Designing a minibinder against a Streptomyces peptidoglycan-binding protein

The target is a Streptomyces peptidoglycan-binding protein, or possibly one domain of it: MALVLAAGAPILLDVGTAQAATPTCNTSVSYTTVHGSSTTIPAANRNVSCLLARGNSGNGVKALQLSLNECYGEDLARDGIFGAGTQAALRRAQSQEGQAADGVYGPRTRDALHWRVAGFACDRVNGPG

The starting binder has 66 residues and three helices: KPNYWVPPNPRARRKMIRRIRRALFGINDGDGDPDDDPELDAEQRNLSPQQRRAALALLRRLRALQ

Predicted starting complex, target first:
């Protein structure tokens, strides 16, 4: 993947290789849970290894809010806006699952949370890492 | 067989009980809870017979923990 960078920029390595920046989640996708059900989790396009934090918005945030409400007893508005309420709810869920309660959603939190599944169940996913 | 994770959080269990009772029996708990979620309500109106049996089993487990 070539850079968008203008000519003359220093290039240590080719762009699109070994770039480790984790993107911000901008949507949601269907994903299979560990026991074979289907849920919806945040994604950056189709990449489920993505971040959400205070100030972010979109369908990924809406998917997170649904599971925080239904699996962790929160009462968030499912507005797709990662505000103070969503941050606090995420910290509580992270703490309950033995994670660092930093209020930042990422791949570790993705795999630690139980996600809402139709039929009143909650289940984990097994992401790529 | 489905794995029915039961949330350790009592508020989560209570919400789950409320939603199951509404979906299976049409019961509003009458506490005025602003648990208004039309998208979720629509989904939960269309449970399969298998989903209804699973919901009833989960309800029994949740009630036993109260």
């Amino acid at each position: 993947m070539a850079l968008v960078l203008a000519a003359g920029a220093p290039i240590l390595l080719d762009v699109g290789t070994a770039q480790a920046a984790t993107p911000t989640c901008n949507t949601s996708v269907s994903y299979t849970t560990v026991h074979g059900s289907s849920t919806t989790i945040p994604a950056a396009n189709r990449n489920v290894s993505c971040l959400l934090a205070r100030g972010n918005s979109g369908n990924g945030v809406k998917a997170l809010q649904l599971s925080l409400n239904e699996c962790y007893g929160e009462d968030l508005a499912r507005d797709g806006i990662f505000g103070a309420g969503t941050q606090a709810a995420l910290r509580r869920a992270q703490s309950q699952e033995g994670q660092a309660a930093d209020g930042v959603y990422g791949p570790r939190t993705r795999d630690a949370l139980h996600w809402r599944v139709a039929g009143f169940a909650c289940d984990r996913v097994n992401g790529p890492g | 067989k489905p794995n029915y994770w039961v949330p350790p959080n009592p508020r989560a269990r209570r919400k789950m009980i409320r939603r199951i009772r509404r979906a299976l029996f049409g019961i509003n708990d009458g506490d005025g809870d602003p648990d208004d979620d039309p998208e979720l309500d629509a989904e939960q109106r269309n449970l399969s017979p298998q989903q209804r049996r699973a919901a009833l089993a989960l309800l029994r487990r949740l009630r036993a923990l109260q």

The site offers the aromatic rings of Tyr72 and Phe120, acidic Glu70 and Asp75, and basic Arg78 and Arg116. Every structure and binding effect here comes from computation, not experiment. Each candidate makes substitutions in the baseline, the best binder so far.

Is predicted binding lower or higher after changing tryptophan 5 to arginine, alanine 23 to methionine and leucine 58 to isoleucine? Lower. The binder's Trp5 lies against target Cys71, Tyr72, His114 and Cys122, whereas arginine makes only a backbone hydrogen bond to Cys122. Met23 still meets target Phe120, but Ile58 only grazes it, and the binder shifts. Lost packing is a likely cause.

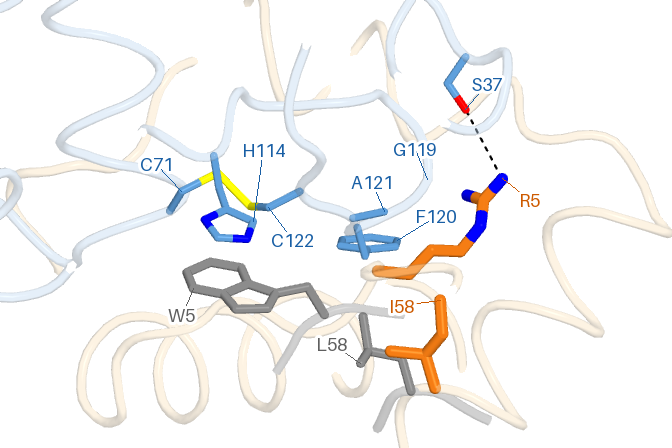
Tryptophan 5 to arginine and leucine 58 to isoleucine, old side chains gray and new orange, with target residues including His114 and Phe120 in blue. Throughout, dashed lines are the polar contacts of just the one model drawn; a bond that most other predictions lack is treated as absent in the text.

Tighter or looser after tryptophan 5 to tyrosine and lysine 15 to arginine? Much looser, by prediction. Tyr5 gains a hydrogen bond to target Gln96 but loses His114. Arg15 keeps the salt bridge to target Asp75 but not the one to Glu70. Either loss could matter.

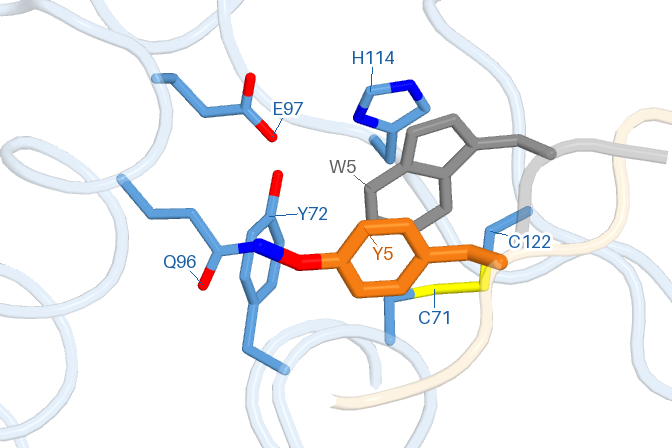
Tryptophan 5 to tyrosine, near target Tyr72, Gln96 and His114.

After asparagine 9 to tyrosine and isoleucine 20 to leucine, how well is the binder expected to bind? Far less well. Both positions keep their contacts, and Tyr9 adds packing against target Gln96. Elsewhere, binder Lys15 loses its salt bridge to target Glu70 and Ala55 leaves target Phe120, so the harm may be indirect.

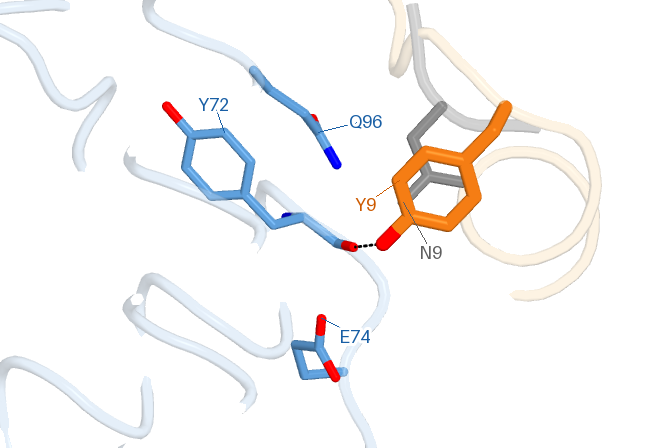
Asparagine 9 to tyrosine, near target Tyr72, Glu74 and Gln96.

Is computed binding lower or higher after glutamine 44 to threonine? Higher, and this candidate becomes the baseline. Both side chains rest against target Phe120 from the second helix. The shorter threonine may let its neighbours settle: binder Leu58 now reaches target Ala121, and Lys15 packs against target Glu70 in place of their salt bridge.

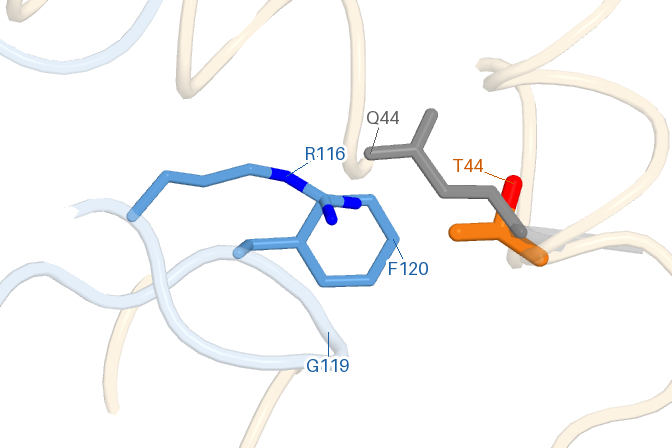
Glutamine 44 to threonine, near target Arg116, Gly119 and Phe120.

Tighter or looser after alanine 12 to arginine? Much looser in the model. Ala12, in the first helix, sits against target Tyr72, and with arginine the binder cannot be placed reliably. A long, charged side chain probably does not fit where a methyl group does.

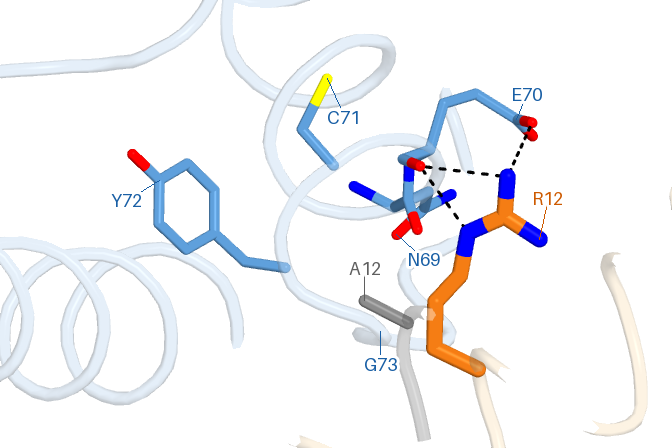
Alanine 12 to arginine, near target Asn69 through Gly73.

How well does it bind after tryptophan 5 to glutamine, arginine 11 to leucine and glutamate 39 to phenylalanine? Far less well, the prediction says, and no dependable arrangement emerges. In the baseline, Trp5 contacts target His114 and Cys122, Glu39 pairs with target Arg78, and Arg11 merely brushes the surface. Losing the ring or the charge pair could be responsible.

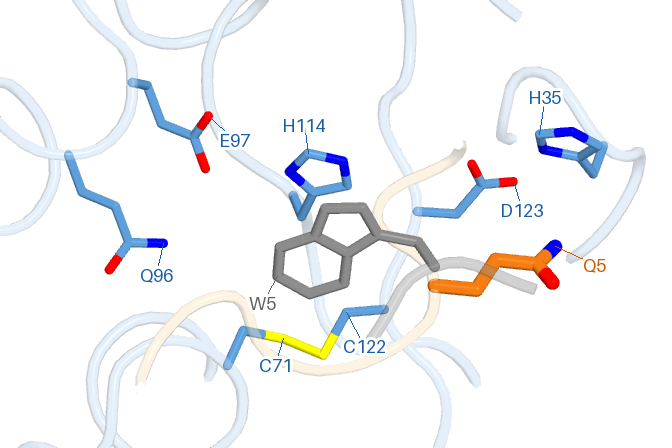
Tryptophan 5 to glutamine, overlaid on the baseline's pose, near target His114 and Cys122.

Is predicted binding lower or higher after arginine 19 to tyrosine? Essentially the same, so the baseline stays. This first-helix position trades a salt bridge with target Glu70 for packing against it, and still touches target Phe120. Gains and losses, here and elsewhere, seem to cancel.

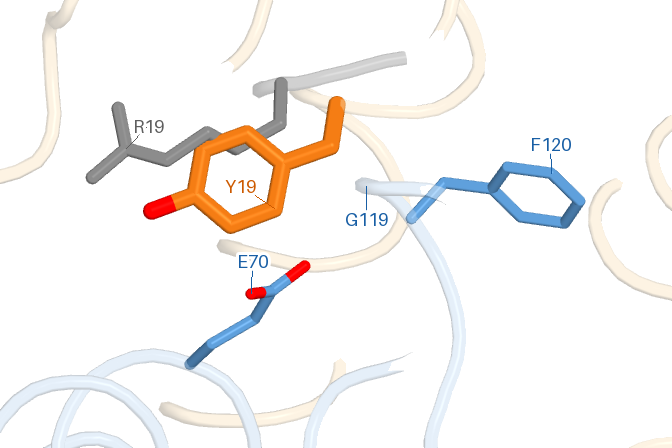
Arginine 19 to tyrosine, near target Glu70, Gly119 and Phe120.

Tighter or looser after aspartate 35 to asparagine? Neither, as computed, and it is not kept. The binder's loop sheds a negative charge near target Asp75 and gains hydrogen bonds to target Asn69, Asp75 and the Glu74 backbone. These favorable-looking contacts do not explain the flat result.

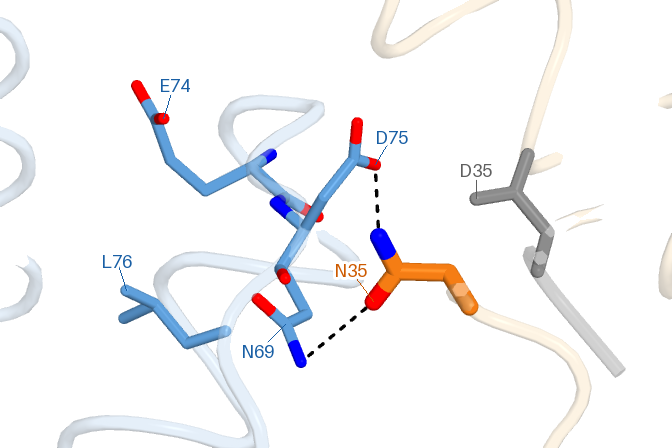
Aspartate 35 to asparagine, near target Asn69, Glu74 and Asp75.

After arginine 19 to tyrosine together with alanine 42 to glutamate, how well is it expected to bind? Less well. Tyr19 touches target Phe120, but this time nothing replaces the salt bridge to Glu70, and binder Leu58 loses target Ala121. Position 42 has no lasting target contact in either form, so its part is unclear.

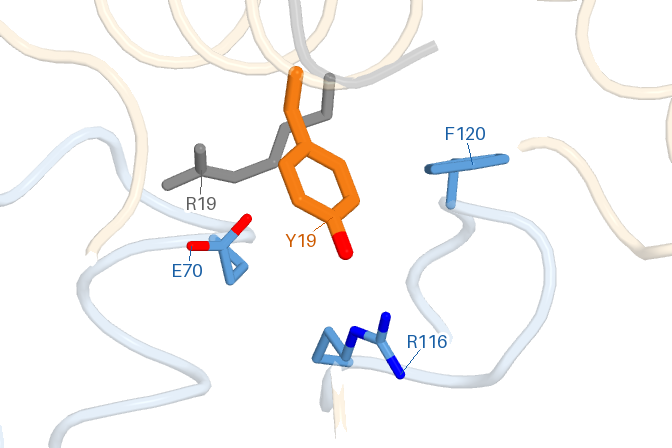
Arginine 19 to tyrosine, near target Glu70, Arg116 and Phe120.

Is modelled binding lower or higher after asparagine 9 to leucine, arginine 19 to isoleucine and proline 34 to asparagine? Much lower, with no trustworthy placement of the binder. Nonpolar side chains cannot reproduce Asn9's hydrogen bond to the target's Tyr72 backbone or Arg19's salt bridge to target Glu70. Pro34 has no stable contact but may shape its loop. The effects cannot be separated.

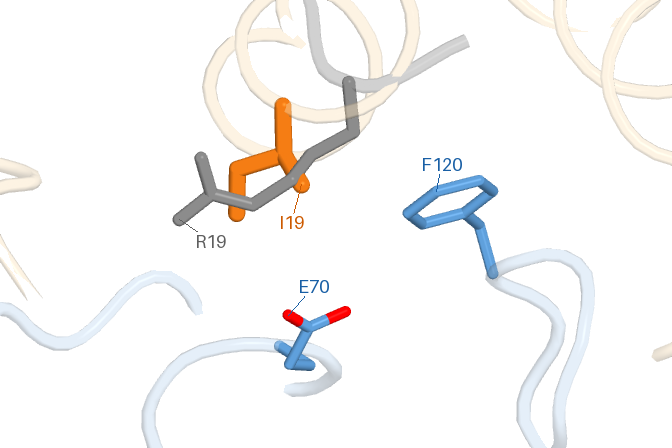
Arginine 19 to isoleucine, near target Glu70 and Phe120.

Tighter or looser after leucine 40 to phenylalanine? Neither, by prediction, and the baseline stands. In the second helix, Leu40 lies against target Leu66 and Glu70, while phenylalanine meets Gly119 instead. The extra bulk appears only to relocate the packing.

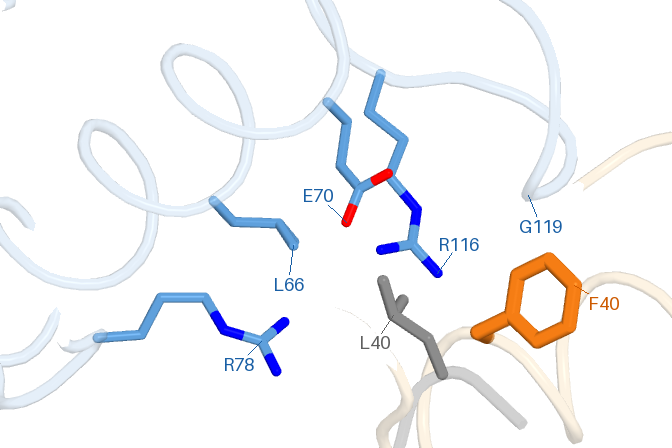
Leucine 40 to phenylalanine, near target Leu66, Glu70 and Gly119.

After leucine 40 to arginine and arginine 63 to leucine, how well does it bind? Better, the model suggests, and both substitutions enter the baseline. Arg40 forms a salt bridge with target Glu70 and hydrogen bonds to the Val117 and Gly119 backbones, despite the like charge of target Arg116 nearby. Binder position 63 makes no lasting contact, so Arg40 is the likelier contributor, though it is not tested alone.

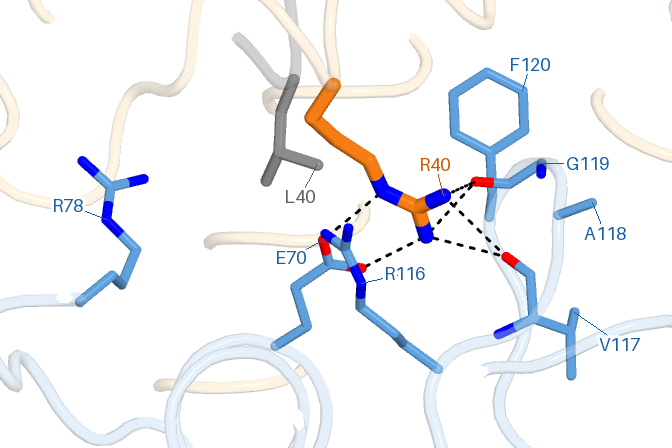
Leucine 40 to arginine, near target Glu70, Arg116, Val117 and Gly119.

Is predicted binding lower or higher after lysine 1 to glycine, arginine 19 to tyrosine and alanine 42 to glutamate? Higher, and all three are carried forward. Tyr19 packs against target Glu70, while Gly1 and Glu42 make no steady contact. Binder Tyr4 gains target Ser37, Phe120 and Ala121. The substitutions at 19 and 42 fare worse as a pair earlier, so perhaps glycine frees the chain's start, or Arg40's pairing with target Glu70 makes Arg19 dispensable.

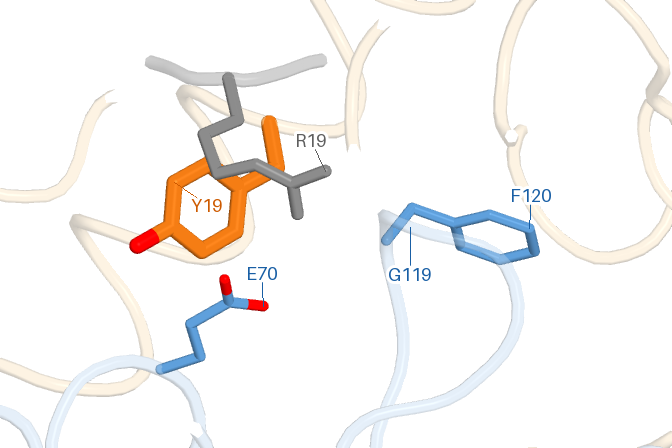
Arginine 19 to tyrosine, beside target Glu70, Gly119 and Phe120.

Tighter or looser after tyrosine 4 to lysine and leucine 58 to methionine? Looser, as modelled. Lysine gives up Tyr4's packing against target His35, Phe120 and Ala121 and its hydrogen bond to target Ser37. Met58, in the third helix, hardly reaches target Phe120, and the binder moves. Both changes plausibly weaken the hold on that ring.

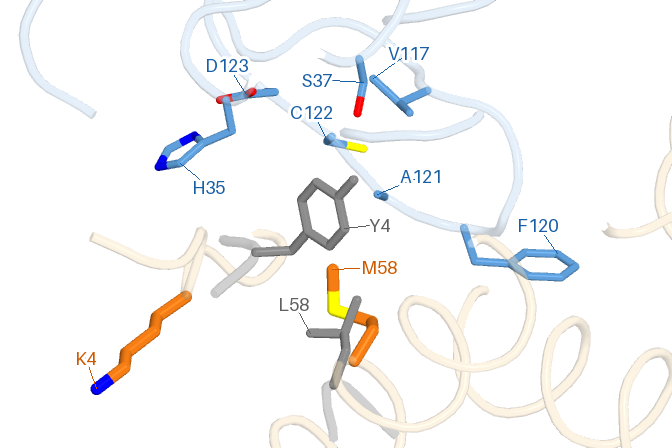
Tyrosine 4 to lysine and leucine 58 to methionine, near target His35, Ser37 and Phe120.

After lysine 15 to arginine and arginine 40 to aspartate, how well is it expected to bind? Less well. Arg15 preserves lysine's contacts, but Asp40 loses touch with the target, including the salt bridge to Glu70. The binder's Pro34 and Asp36 also lose backbone hydrogen bonds to target Arg78. Charge reversal is the more obvious suspect, although Arg15 may share the blame.

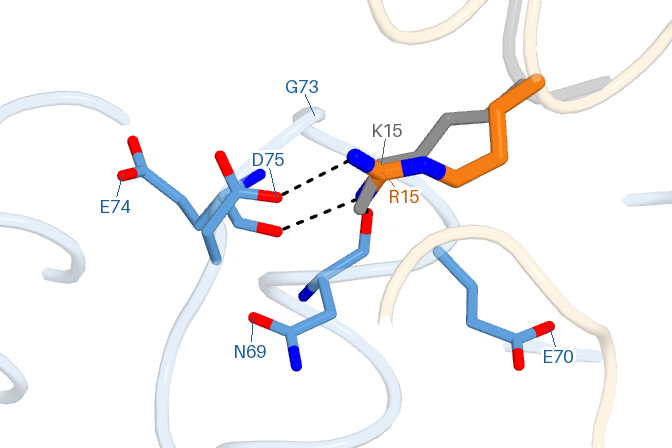
Lysine 15 to arginine, near target Asn69, Gly73, Glu74 and Asp75.

Is computed binding lower or higher after tryptophan 5 to tyrosine alone? Lower. Tyrosine keeps target His114 and Cys122 and adds a hydrogen bond to Gln96, but no longer touches Tyr72. The broader tryptophan ring seems worth more than the added polar contact.

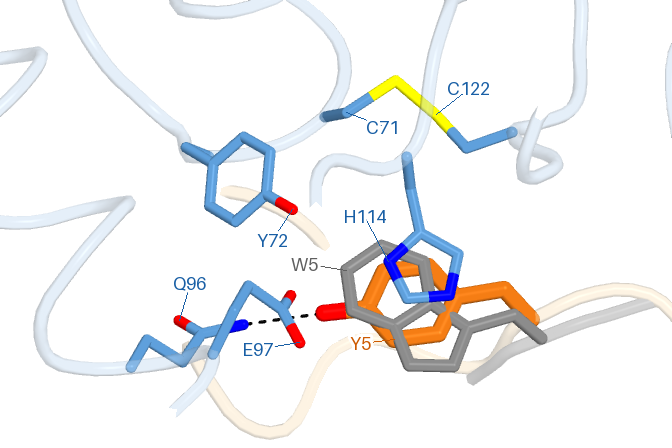
Tryptophan 5 to tyrosine, beside target Tyr72, Gln96, His114 and Cys122.

The best design, predicted to bind far better than the start, carries Gly1, Tyr19, Arg40, Glu42, Thr44 and Leu63: GPNYWVPPNPRARRKMIRYIRRALFGINDGDGDPDDDPERDEETRNLSPQQRRAALALLRRLLALQ

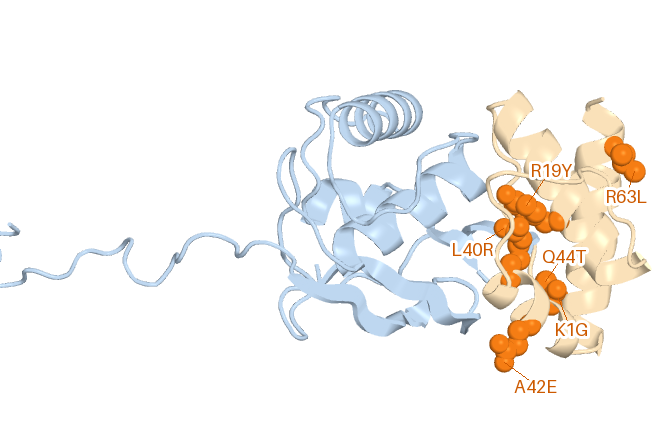
The final complex, with the target pale blue, the binder pale orange and side chains that differ from the start as orange spheres.

What does this target want from a binder? The predictions favor aromatic packing from the opening loop: tryptophan at 5 against target Tyr72, His114 and Cys122, and probably tyrosine at 4. They favor a nonpolar surround for target Phe120, supplied by binder Ile20, Leu47, Ala55 and Leu58, with a compact threonine nearby at 44. On the polar side, the preferred binder uses Asn9 to hold the target's Tyr72 backbone, Arg11 and Lys15 to meet target Asp75, and Arg40 to meet target Glu70. Whether tyrosine suits position 19 depends on the accompanying residues.

The predictions argue against arginine in place of the small Ala12 and against replacing Trp5. Less certainly, since these come with other changes, they disfavor an acid at 40, arginine at 15 and replacing Asn9 or Leu58. Extra hydrogen bonds alone do not ensure better predicted binding.